Target, the probable U6 snRNA-associated Sm-like protein LSm5: MSEVENSNTVDLQSQLLPLELIEKCIGSRIWIAMKNDKEFVGTLLGFDAYVNIFLKDVTEYEYTPEGLKTVKLDNILLNGNHVCLLVPGGEGPKVKA

Starting antibody Fv, heavy and light variable domains: VH: QVQLQESGPGLVKPSETLSLTCTVSGFSITDYNWHWVRQAPGKGLEWLGVIRENGSTYYNTPFTSRLTISVDTSKNQFSLKLSSVTAADTAVYYCAREAIMVIDHWGQGTLVTVSS VL: EIVLTQSPDFQSVTPKEKVTITCRASQSVGLNLHWYQQKPDQSPKLLIKHADISESGIPSRFSGSGSGTDFTLTINSLEAEDAATYYCQQLRRLPVTFGQGTKLEIK

Structure prediction before any mutation:
Amino acid sequence: MSEVENSNTVDLQSQLLPLELIEKCIGSRIWIAMKNDKEFVGTLLGFDAYVNIFLKDVTEYEYTPEGLKTVKLDNILLNGNHVCLLVPGGEGPKVKA
Amino acid sequence: QVQLQESGPGLVKPSETLSLTCTVSGFSITDYNWHWVRQAPGKGLEWLGVIRENGSTYYNTPFTSRLTISVDTSKNQFSLKLSSVTAADTAVYYCAREAIMVIDHWGQGTLVTVSS
Amino acid sequence: EIVLTQSPDFQSVTPKEKVTITCRASQSVGLNLHWYQQKPDQSPKLLIKHADISESGIPSRFSGSGSGTDFTLTINSLEAEDAATYYCQQLRRLPVTFGQGTKLEIK
């Protein structure tokens, strides 16, 4: 019998479920990398089961041959199909001056 | 354009089951969460429950034993059944859409009167 | 359950005046606080979502502010068509709850 229930193991696994981790970030800053080499940092307002994500006070980062470019945005909805990575509390990539 | 329309009997006898259907047009019902809210005459808004896009439900505490919310994806509809009704269940019933943690669209509402 | 308490319950106001309605939550809702307008015999209409973001098509005289437990809806220059009942609502935690409502009438 390999299934032994103990509070530490069960709590860690339930806390690491993808949607539960995202839910804990509601109202906080989150760093999101997209499949198209764009990255976003913003305040997480909400998400759905498809990981469509609504952010406010957003900084967009775009990798270009000339370097990393940034754009400020007010509110943005990100399509869950294009999300690669979510970083709770992330500040985004460093921009060289 | 998202449109929601409630339908069902406007008069229900005490102890029977109130049954309403919300028909959704303009969007697929599987893409959003769907709520029922009611408003007794002259009173405020009272939340009844939600059915999520994955089929899971959550009912407000006073209604957990009497309320069922279900979905029919082939008809793009979701439904409310409230059993064992009394006069206290007389209200305007609204269906509503939730998009990304905000209720952004409401049906026009339908008055249901519970009376002998 | 998060209780939302609005103030005032009722206000009679003159056109062109500034109106402020408050909503206090019994527990933090972060930014998940939304405002609705309901005119007589009509369904609620979303005005402000996520504390301070205006819904599309809403006149600029409506604005929202706040976070956590204390929120405000402001109508900067009241118009006659703004006579209605206003509700705050949270969806941060189930069950969904509404404030008791604030009825505005025009003098």

The prefixes H: and L: mark the antibody's heavy and light chains, and target residues have no prefix. Numbering is sequential along each chain and follows no antibody scheme. All structures and binding changes described here were predicted computationally, and none was measured.

The site centred on the target's strand residues L45, G46, F47, N52, F54 and L77. In the starting design, H:I100 of CDR-H3 lay against G46, F47, N52 and L77, while H:M101 covered I26 and G46. At a neighbouring target loop, H:T30 made a backbone hydrogen bond with Y50, and H:E53 rested on A49 and Y50 and hydrogen-bonded to the A49 backbone.

In the light chain, L:L31 and L:H50 met L45. L:K49, L:H50 and L:I53 gathered around F54, with L:I53 also reaching N75. Salt bridges joined L:D52 to K56 and L:R92 to the helical E23, and that arginine also leaned on I26. Each mutant was compared with the parent sequence, meaning the best design up to that point.

## Mutant 1: H:I100E/L:I53V

H:I100E/L:I53V was predicted to be severely damaging. The mutant could not be placed reliably on the target, so its contacts were unknown. Glutamate brought a charge to a position beside the nonpolar F47 and L77 and near the acidic D48, a plausible penalty. Valine also shortened the side chain that had reached F54 and N75, so neither change could be blamed alone.

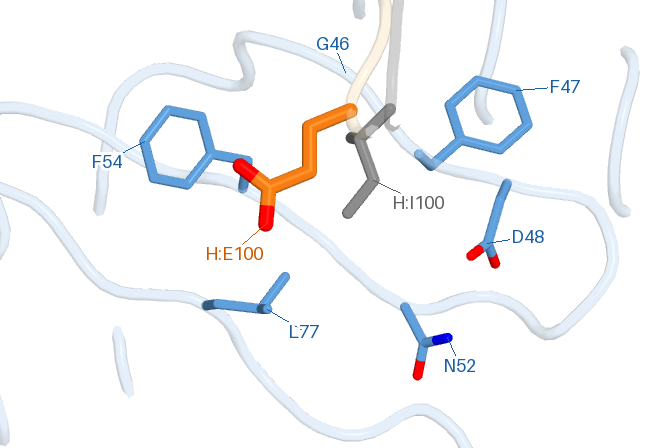
H:I100E laid onto the parent's pose near G46, F47, D48, N52, F54 and L77, with the old side chain gray, the new one orange and the target's residues blue. These views use one predicted model apiece and draw its polar contacts as dashes; some don't hold up in repeat predictions, and the text doesn't count them.

## Mutant 2: H:I100L

With H:I100L, predicted binding was improved. Leucine kept the contacts with F47, N52 and L77 but touched D48 in place of G46. The antibody shifted on the target, and H:M101 gained a contact with F47. Leucine is the same size as isoleucine but branches one carbon farther from the backbone, so the benefit probably came from shape. This mutant became the parent sequence.

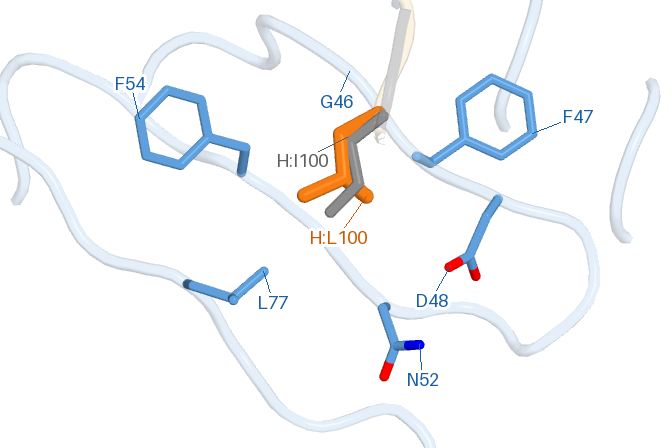
H:I100L among target residues G46, F47, D48, N52, F54 and L77.

## Mutant 3: H:D31N

H:D31N ranked worse and was not kept. This CDR-H1 position only grazed Y50, whether it held aspartate or asparagine, so the contacts did not explain the loss. The change removed a negative charge while nearly preserving shape, which may have altered longer-range electrostatics or the loop's conformation.

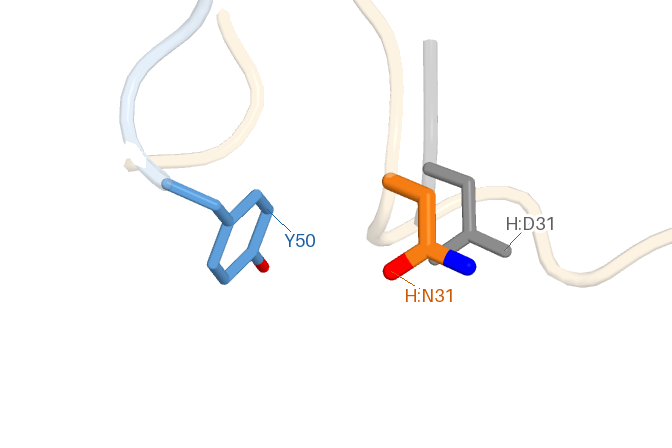
H:D31N beside the target's Y50.

## Mutant 4: H:L100Q/L:G30V

The predicted effect of H:L100Q/L:G30V was positive. Glutamine lay against G46, F47, N52 and L77 and hydrogen-bonded to D48, which leucine had simply touched. Its methylene groups can pack while its neutral amide donates a hydrogen bond to a carboxylate. In CDR-L1, valine reached I26, where glycine had made no lasting contact.

The binding pose moved too. L:R93 formed a salt bridge with E23, and L:I53 left N75. H:E53 made its hydrogen bond to the A49 backbone in this pose, but also came close to the like-charged D48. The gain could not be assigned to either change, and both were carried forward.

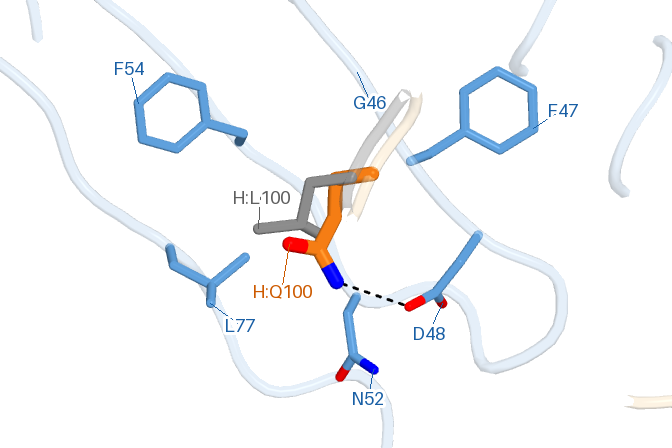
H:L100Q with target residues G46, F47, D48, N52, F54 and L77, the old binder laid onto the new pose.

## Mutant 5: L:L31Y

L:L31Y was predicted to be advantageous. Leucine at this CDR-L1 position had touched only L45, whereas tyrosine spread across G27, T43, L45 and K56. A broad aromatic ring can lie on a strand surface and against the hydrocarbon part of a lysine, while its hydroxyl remains compatible with polar surroundings. That wider coverage probably explained the gain. The parent sequence now carried H:Q100, L:V30 and L:Y31.

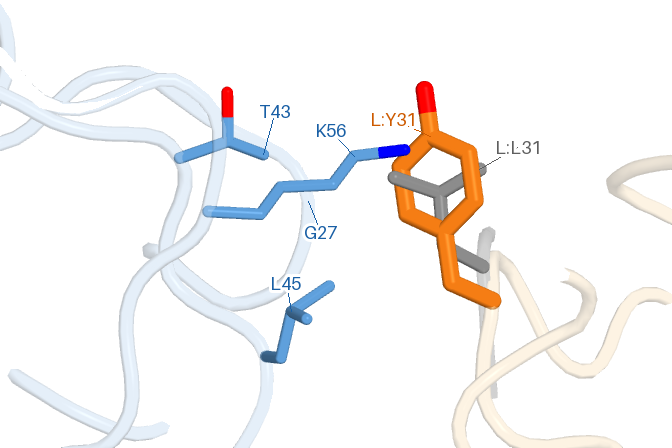
L:L31Y with target residues G27, T43, L45 and K56.

## Mutant 6: L:Y31S

L:Y31S ranked far worse than the parent sequence, and no dependable model of the complex emerged. Serine kept a hydroxyl but was much too short to span the surface from G27 to K56 that tyrosine had covered. A hydroxyl without the ring appeared to be of little use here.

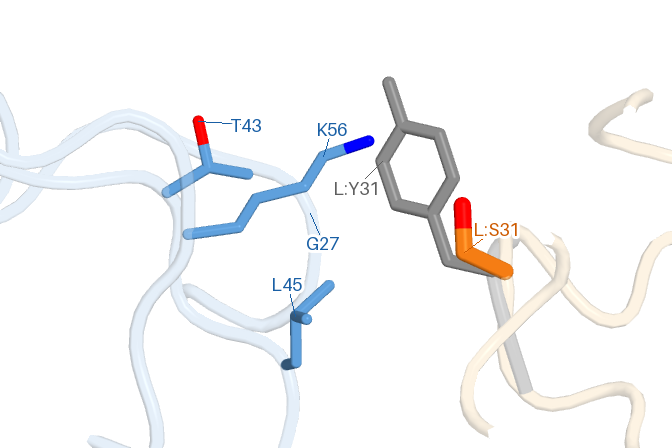
L:Y31S laid onto the parent's pose, beside the target's G27, T43, L45 and K56.

## Mutant 7: H:Q100F/L:R92M

H:Q100F/L:R92M was predicted to destabilize the complex strongly. Phenylalanine touched the same target residues as glutamine but could not make the hydrogen bond to D48. In CDR-L3, methionine stayed on I26 but gave up the salt bridge to E23.

The antibody also repositioned. H:T30 lost its hydrogen bond to Y50, and H:E53 lost its bond to A49 while moving away from D48. New contacts from H:D31 to Y50, including a hydrogen bond, and from L:V30 to G27 did not compensate. The rigid phenyl ring may have forced this rearrangement, although the paired changes left the cause uncertain.

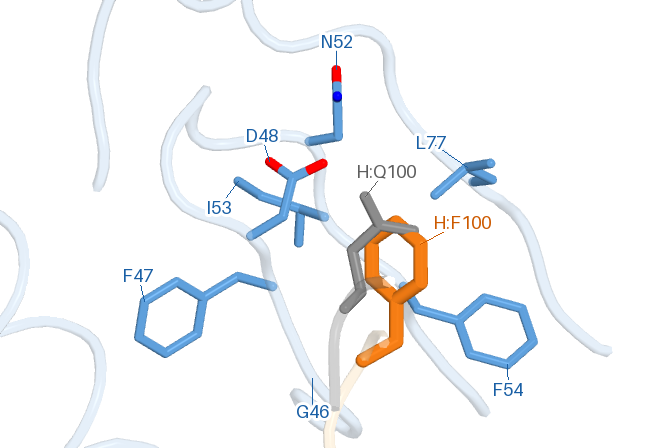
H:Q100F among the target's G46, F47, D48, N52, I53, F54 and L77.

## Mutant 8: L:D52Y

Predicted binding was greatly reduced by L:D52Y. This CDR-L2 aspartate had formed a salt bridge with K56 in the starting design but only brushed it in the parent sequence. The mutant had no reliable pose, and so faint a contact hardly accounted for the loss. Removing a negative charge near K56, or crowding the area with a large ring, could have contributed.

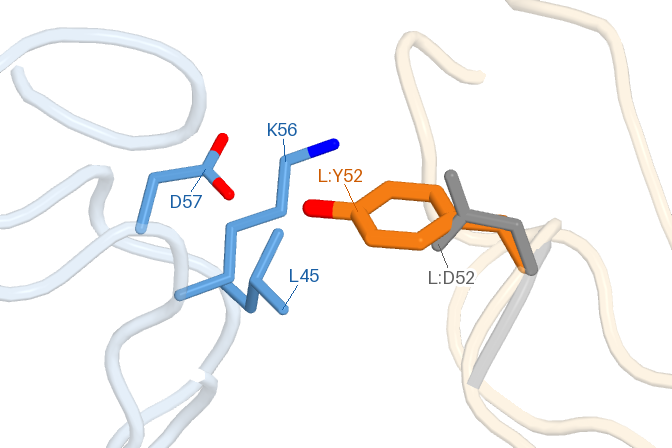
L:D52Y laid onto the parent's pose, near target residues L45, K56 and D57.

## Mutant 9: L:L94S

L:L94S had a strongly negative predicted effect. Neither leucine nor serine at this CDR-L3 position touched the target consistently. Even so, the pose shifted, and H:E53 drew away from D48 and lost its hydrogen bond to A49. Leucine may have supported the binding loops from within the antibody, a role that a small polar side chain would fill poorly.

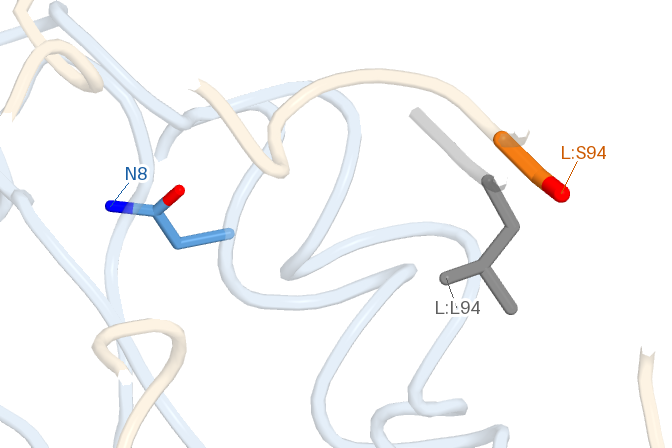
L:L94S with the target's N8.

## Mutant 10: H:R52H

H:R52H was predicted to be tolerated, ranking about level with the parent sequence, which was retained. Neither residue at this CDR-H2 position held a contact with the target. Elsewhere, L:I53 regained N75, and H:E53 moved off D48 and traded its hydrogen bond to A49 for simple packing. These small adjustments apparently had little net effect.

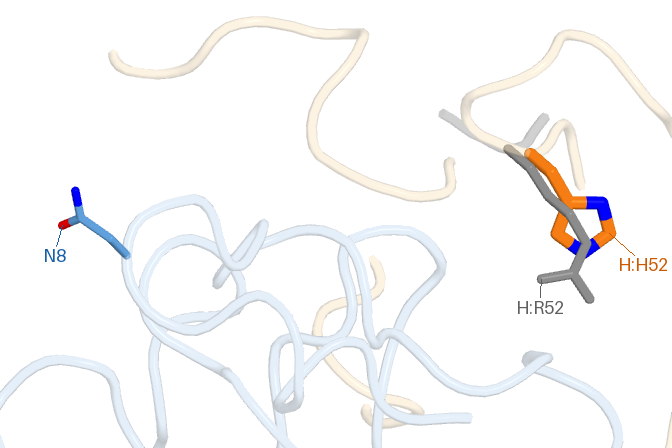
H:R52H with the target's N8.

## Mutant 11: L:Y31T

L:Y31T was predicted to be highly damaging and left the binding pose unresolved. Threonine adds a methyl group to serine, but its bulk stays close to the backbone. It probably could not replace tyrosine's reach over G27, T43, L45 and K56, or even the earlier leucine's contact with L45.

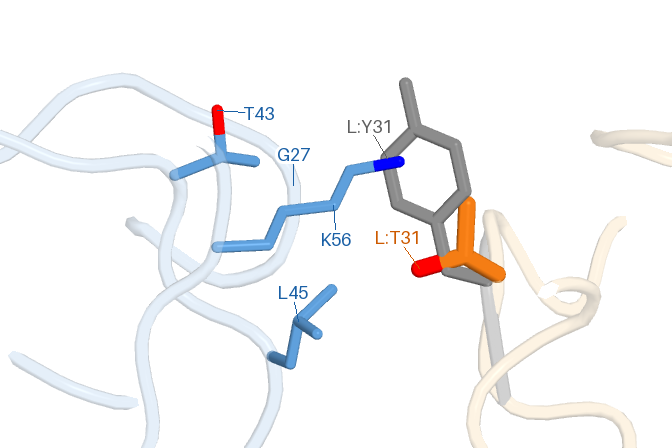
L:Y31T laid onto the parent's pose, with target residues G27, T43, L45 and K56.

## Mutant 12: H:Q100I

H:Q100I, which restored the starting residue, left predicted binding essentially unchanged. Isoleucine contacted G46, F47, D48, N52 and L77 without the hydrogen bond to D48. H:E53 again left D48 and rested on A49 instead of bonding to it, and L:Y31 lost touch with K56.

In this background, glutamine's hydrogen bond seemed to offer no clear advantage over aliphatic packing, a reason not to credit it alone for the gain in mutant 4. The parent sequence kept glutamine.

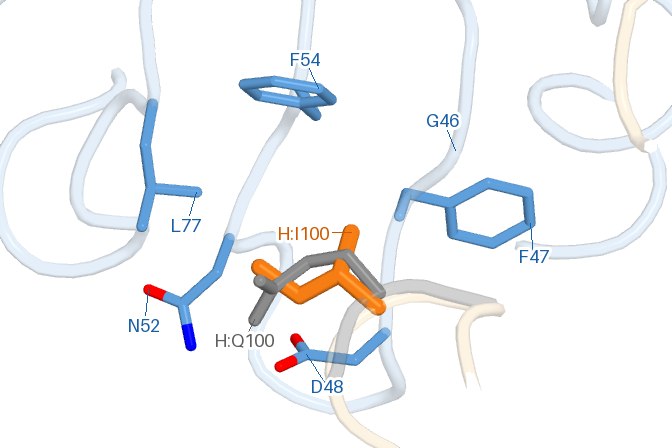
H:Q100I among target residues G46, F47, D48, N52, F54 and L77.

## Mutant 13: L:V30I/L:R93G

L:V30I/L:R93G ranked about the same as the parent sequence and was not adopted. By this stage valine only skimmed I26 and G27. The longer isoleucine settled against I26, but L:R92 lost its own contact there, perhaps cancelling any benefit. L:R93 no longer held a steady salt bridge in the parent sequence, so glycine removed no lasting contact. H:E53 rearranged as it had in mutant 12.

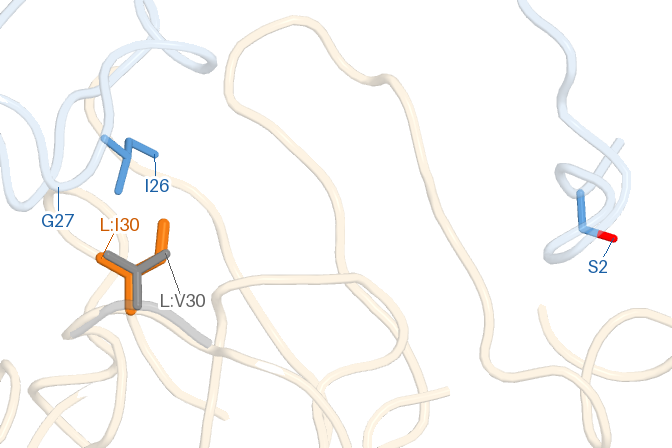
L:V30I with target residues S2, I26 and G27.

## Mutant 14: L:R92L

The predicted effect of L:R92L was roughly neutral, and arginine was kept. Leucine preserved the packing against I26 but lost the salt bridge to E23, while L:I53 regained N75. Salt bridges often contribute little overall, because both charges must shed water to pair. Since this one appeared dispensable, suspicion for mutant 7 fell more on H:Q100F, although L:R92M was never tested alone.

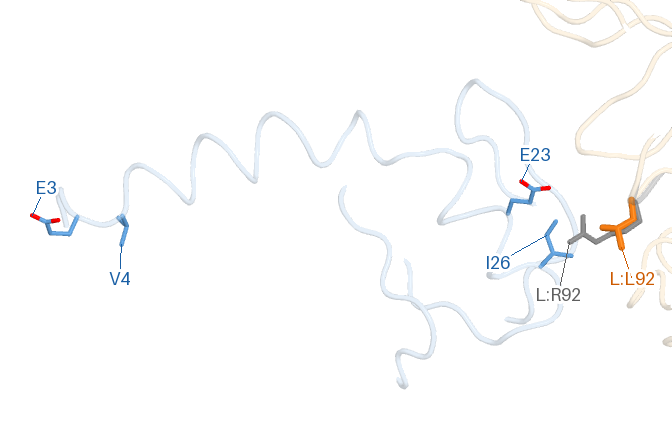
L:R92L with target residues E3, V4, E23 and I26.

## Mutant 15: L:Y31H

L:Y31H sharply reduced predicted binding, and the mutant gave no trustworthy pose. Histidine is aromatic, but smaller and more polar than tyrosine. Given that leucine had supported a defined complex, the patch around L45 seemed to need ample nonpolar surface more than it needed a ring as such.

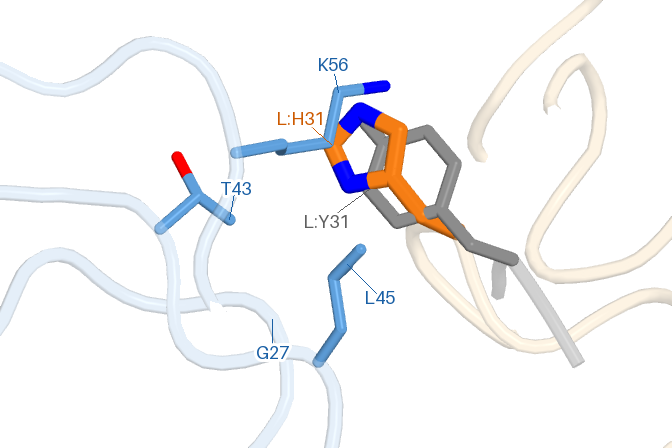
L:Y31H with target residues G27, T43, L45 and K56.

## Mutant 16: H:N54Y

H:N54Y was predicted to be tolerated but brought no clear gain, so the parent sequence stood. Asparagine in CDR-H2 had made no persistent contact, whereas tyrosine reached A49. L:I53 also returned to N75, but H:E53 lost its hydrogen bond to the A49 backbone. The added packing may merely have replaced one interaction with another.

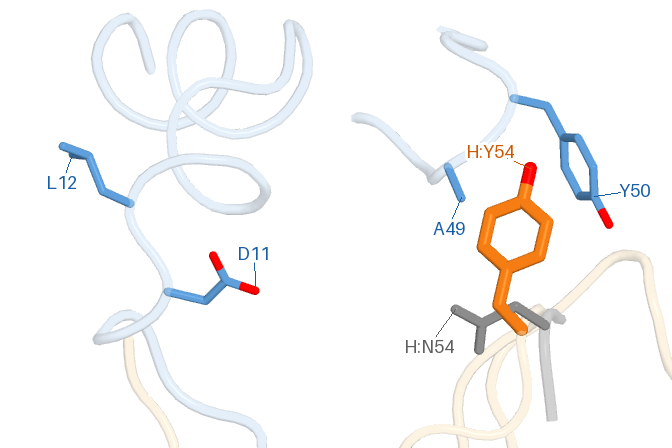
H:N54Y with target residues D11, L12, A49 and Y50.

## Mutant 17: L:Y31Q/L:L94A

L:Y31Q/L:L94A ranked far worse and could not be positioned with confidence. Glutamine put a flexible polar chain where the ring had covered G27, T43, L45 and K56, and alanine removed most of the CDR-L3 leucine. Other single changes at each position had already been predicted to be very damaging, so either or both could have been responsible.

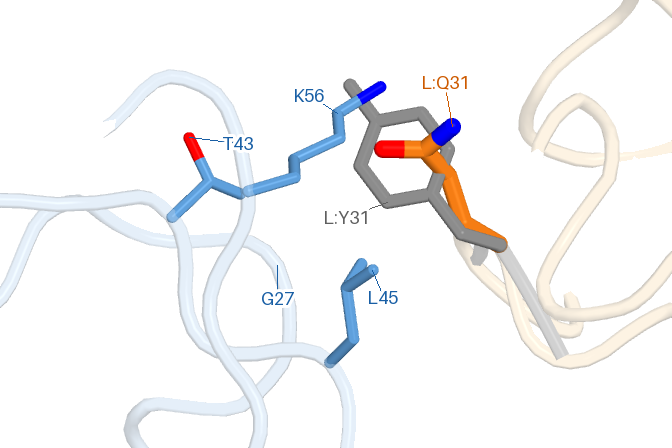
L:Y31Q with target residues G27, T43, L45 and K56.

## The best design overall

Mutant 5, which differed from the start by H:I100Q/L:G30V/L:L31Y, remained the best design: VH: QVQLQESGPGLVKPSETLSLTCTVSGFSITDYNWHWVRQAPGKGLEWLGVIRENGSTYYNTPFTSRLTISVDTSKNQFSLKLSSVTAADTAVYYCAREAQMVIDHWGQGTLVTVSS VL: EIVLTQSPDFQSVTPKEKVTITCRASQSVVYNLHWYQQKPDQSPKLLIKHADISESGIPSRFSGSGSGTDFTLTINSLEAEDAATYYCQQLRRLPVTFGQGTKLEIK

It ranked far better than the starting design, and its interface was predicted with moderate confidence.

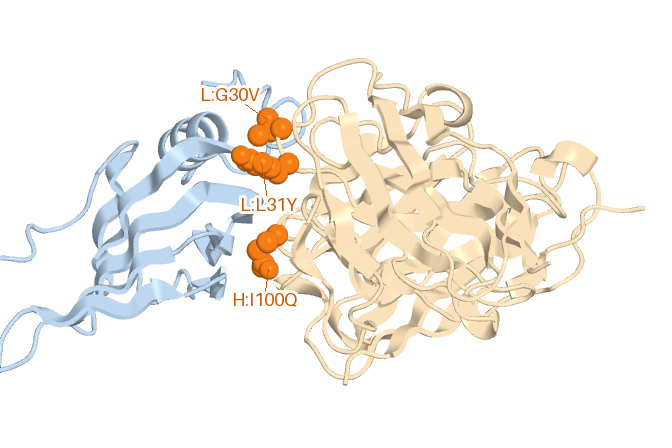
The whole final complex, with the target pale blue, the binder pale orange and the side chains that differ from the start as orange spheres.

## What this target wanted from a binder

The predictions favored broad coverage of the target's strands. The clearest preference was at L:31, where tyrosine covered L45 and its neighbours and outranked leucine. At H:100, they favored a medium-sized, uncharged side chain against F47, N52 and L77: leucine beat isoleucine in one background, and glutamine matched isoleucine in another. L:30 could hold valine or isoleucine near I26, and L:92 could pack on I26 with arginine or leucine, with no need for the E23 salt bridge.

The rest of the modelled interface came from H:M101 on I26, G46 and F47, from L:K49, L:H50 and L:I53 around F54, and from H:T30 and H:E53 at the A49–Y50 loop. None of these was changed alone, so their preferences remained open.

The predictions argued against small or strongly polar residues at L:31 and, less certainly because they came in pairs of changes, against glutamate or phenylalanine at H:100. They also favored keeping H:D31, L:D52 and L:L94, where substitutions reduced predicted binding even though those residues made little or no contact with the target.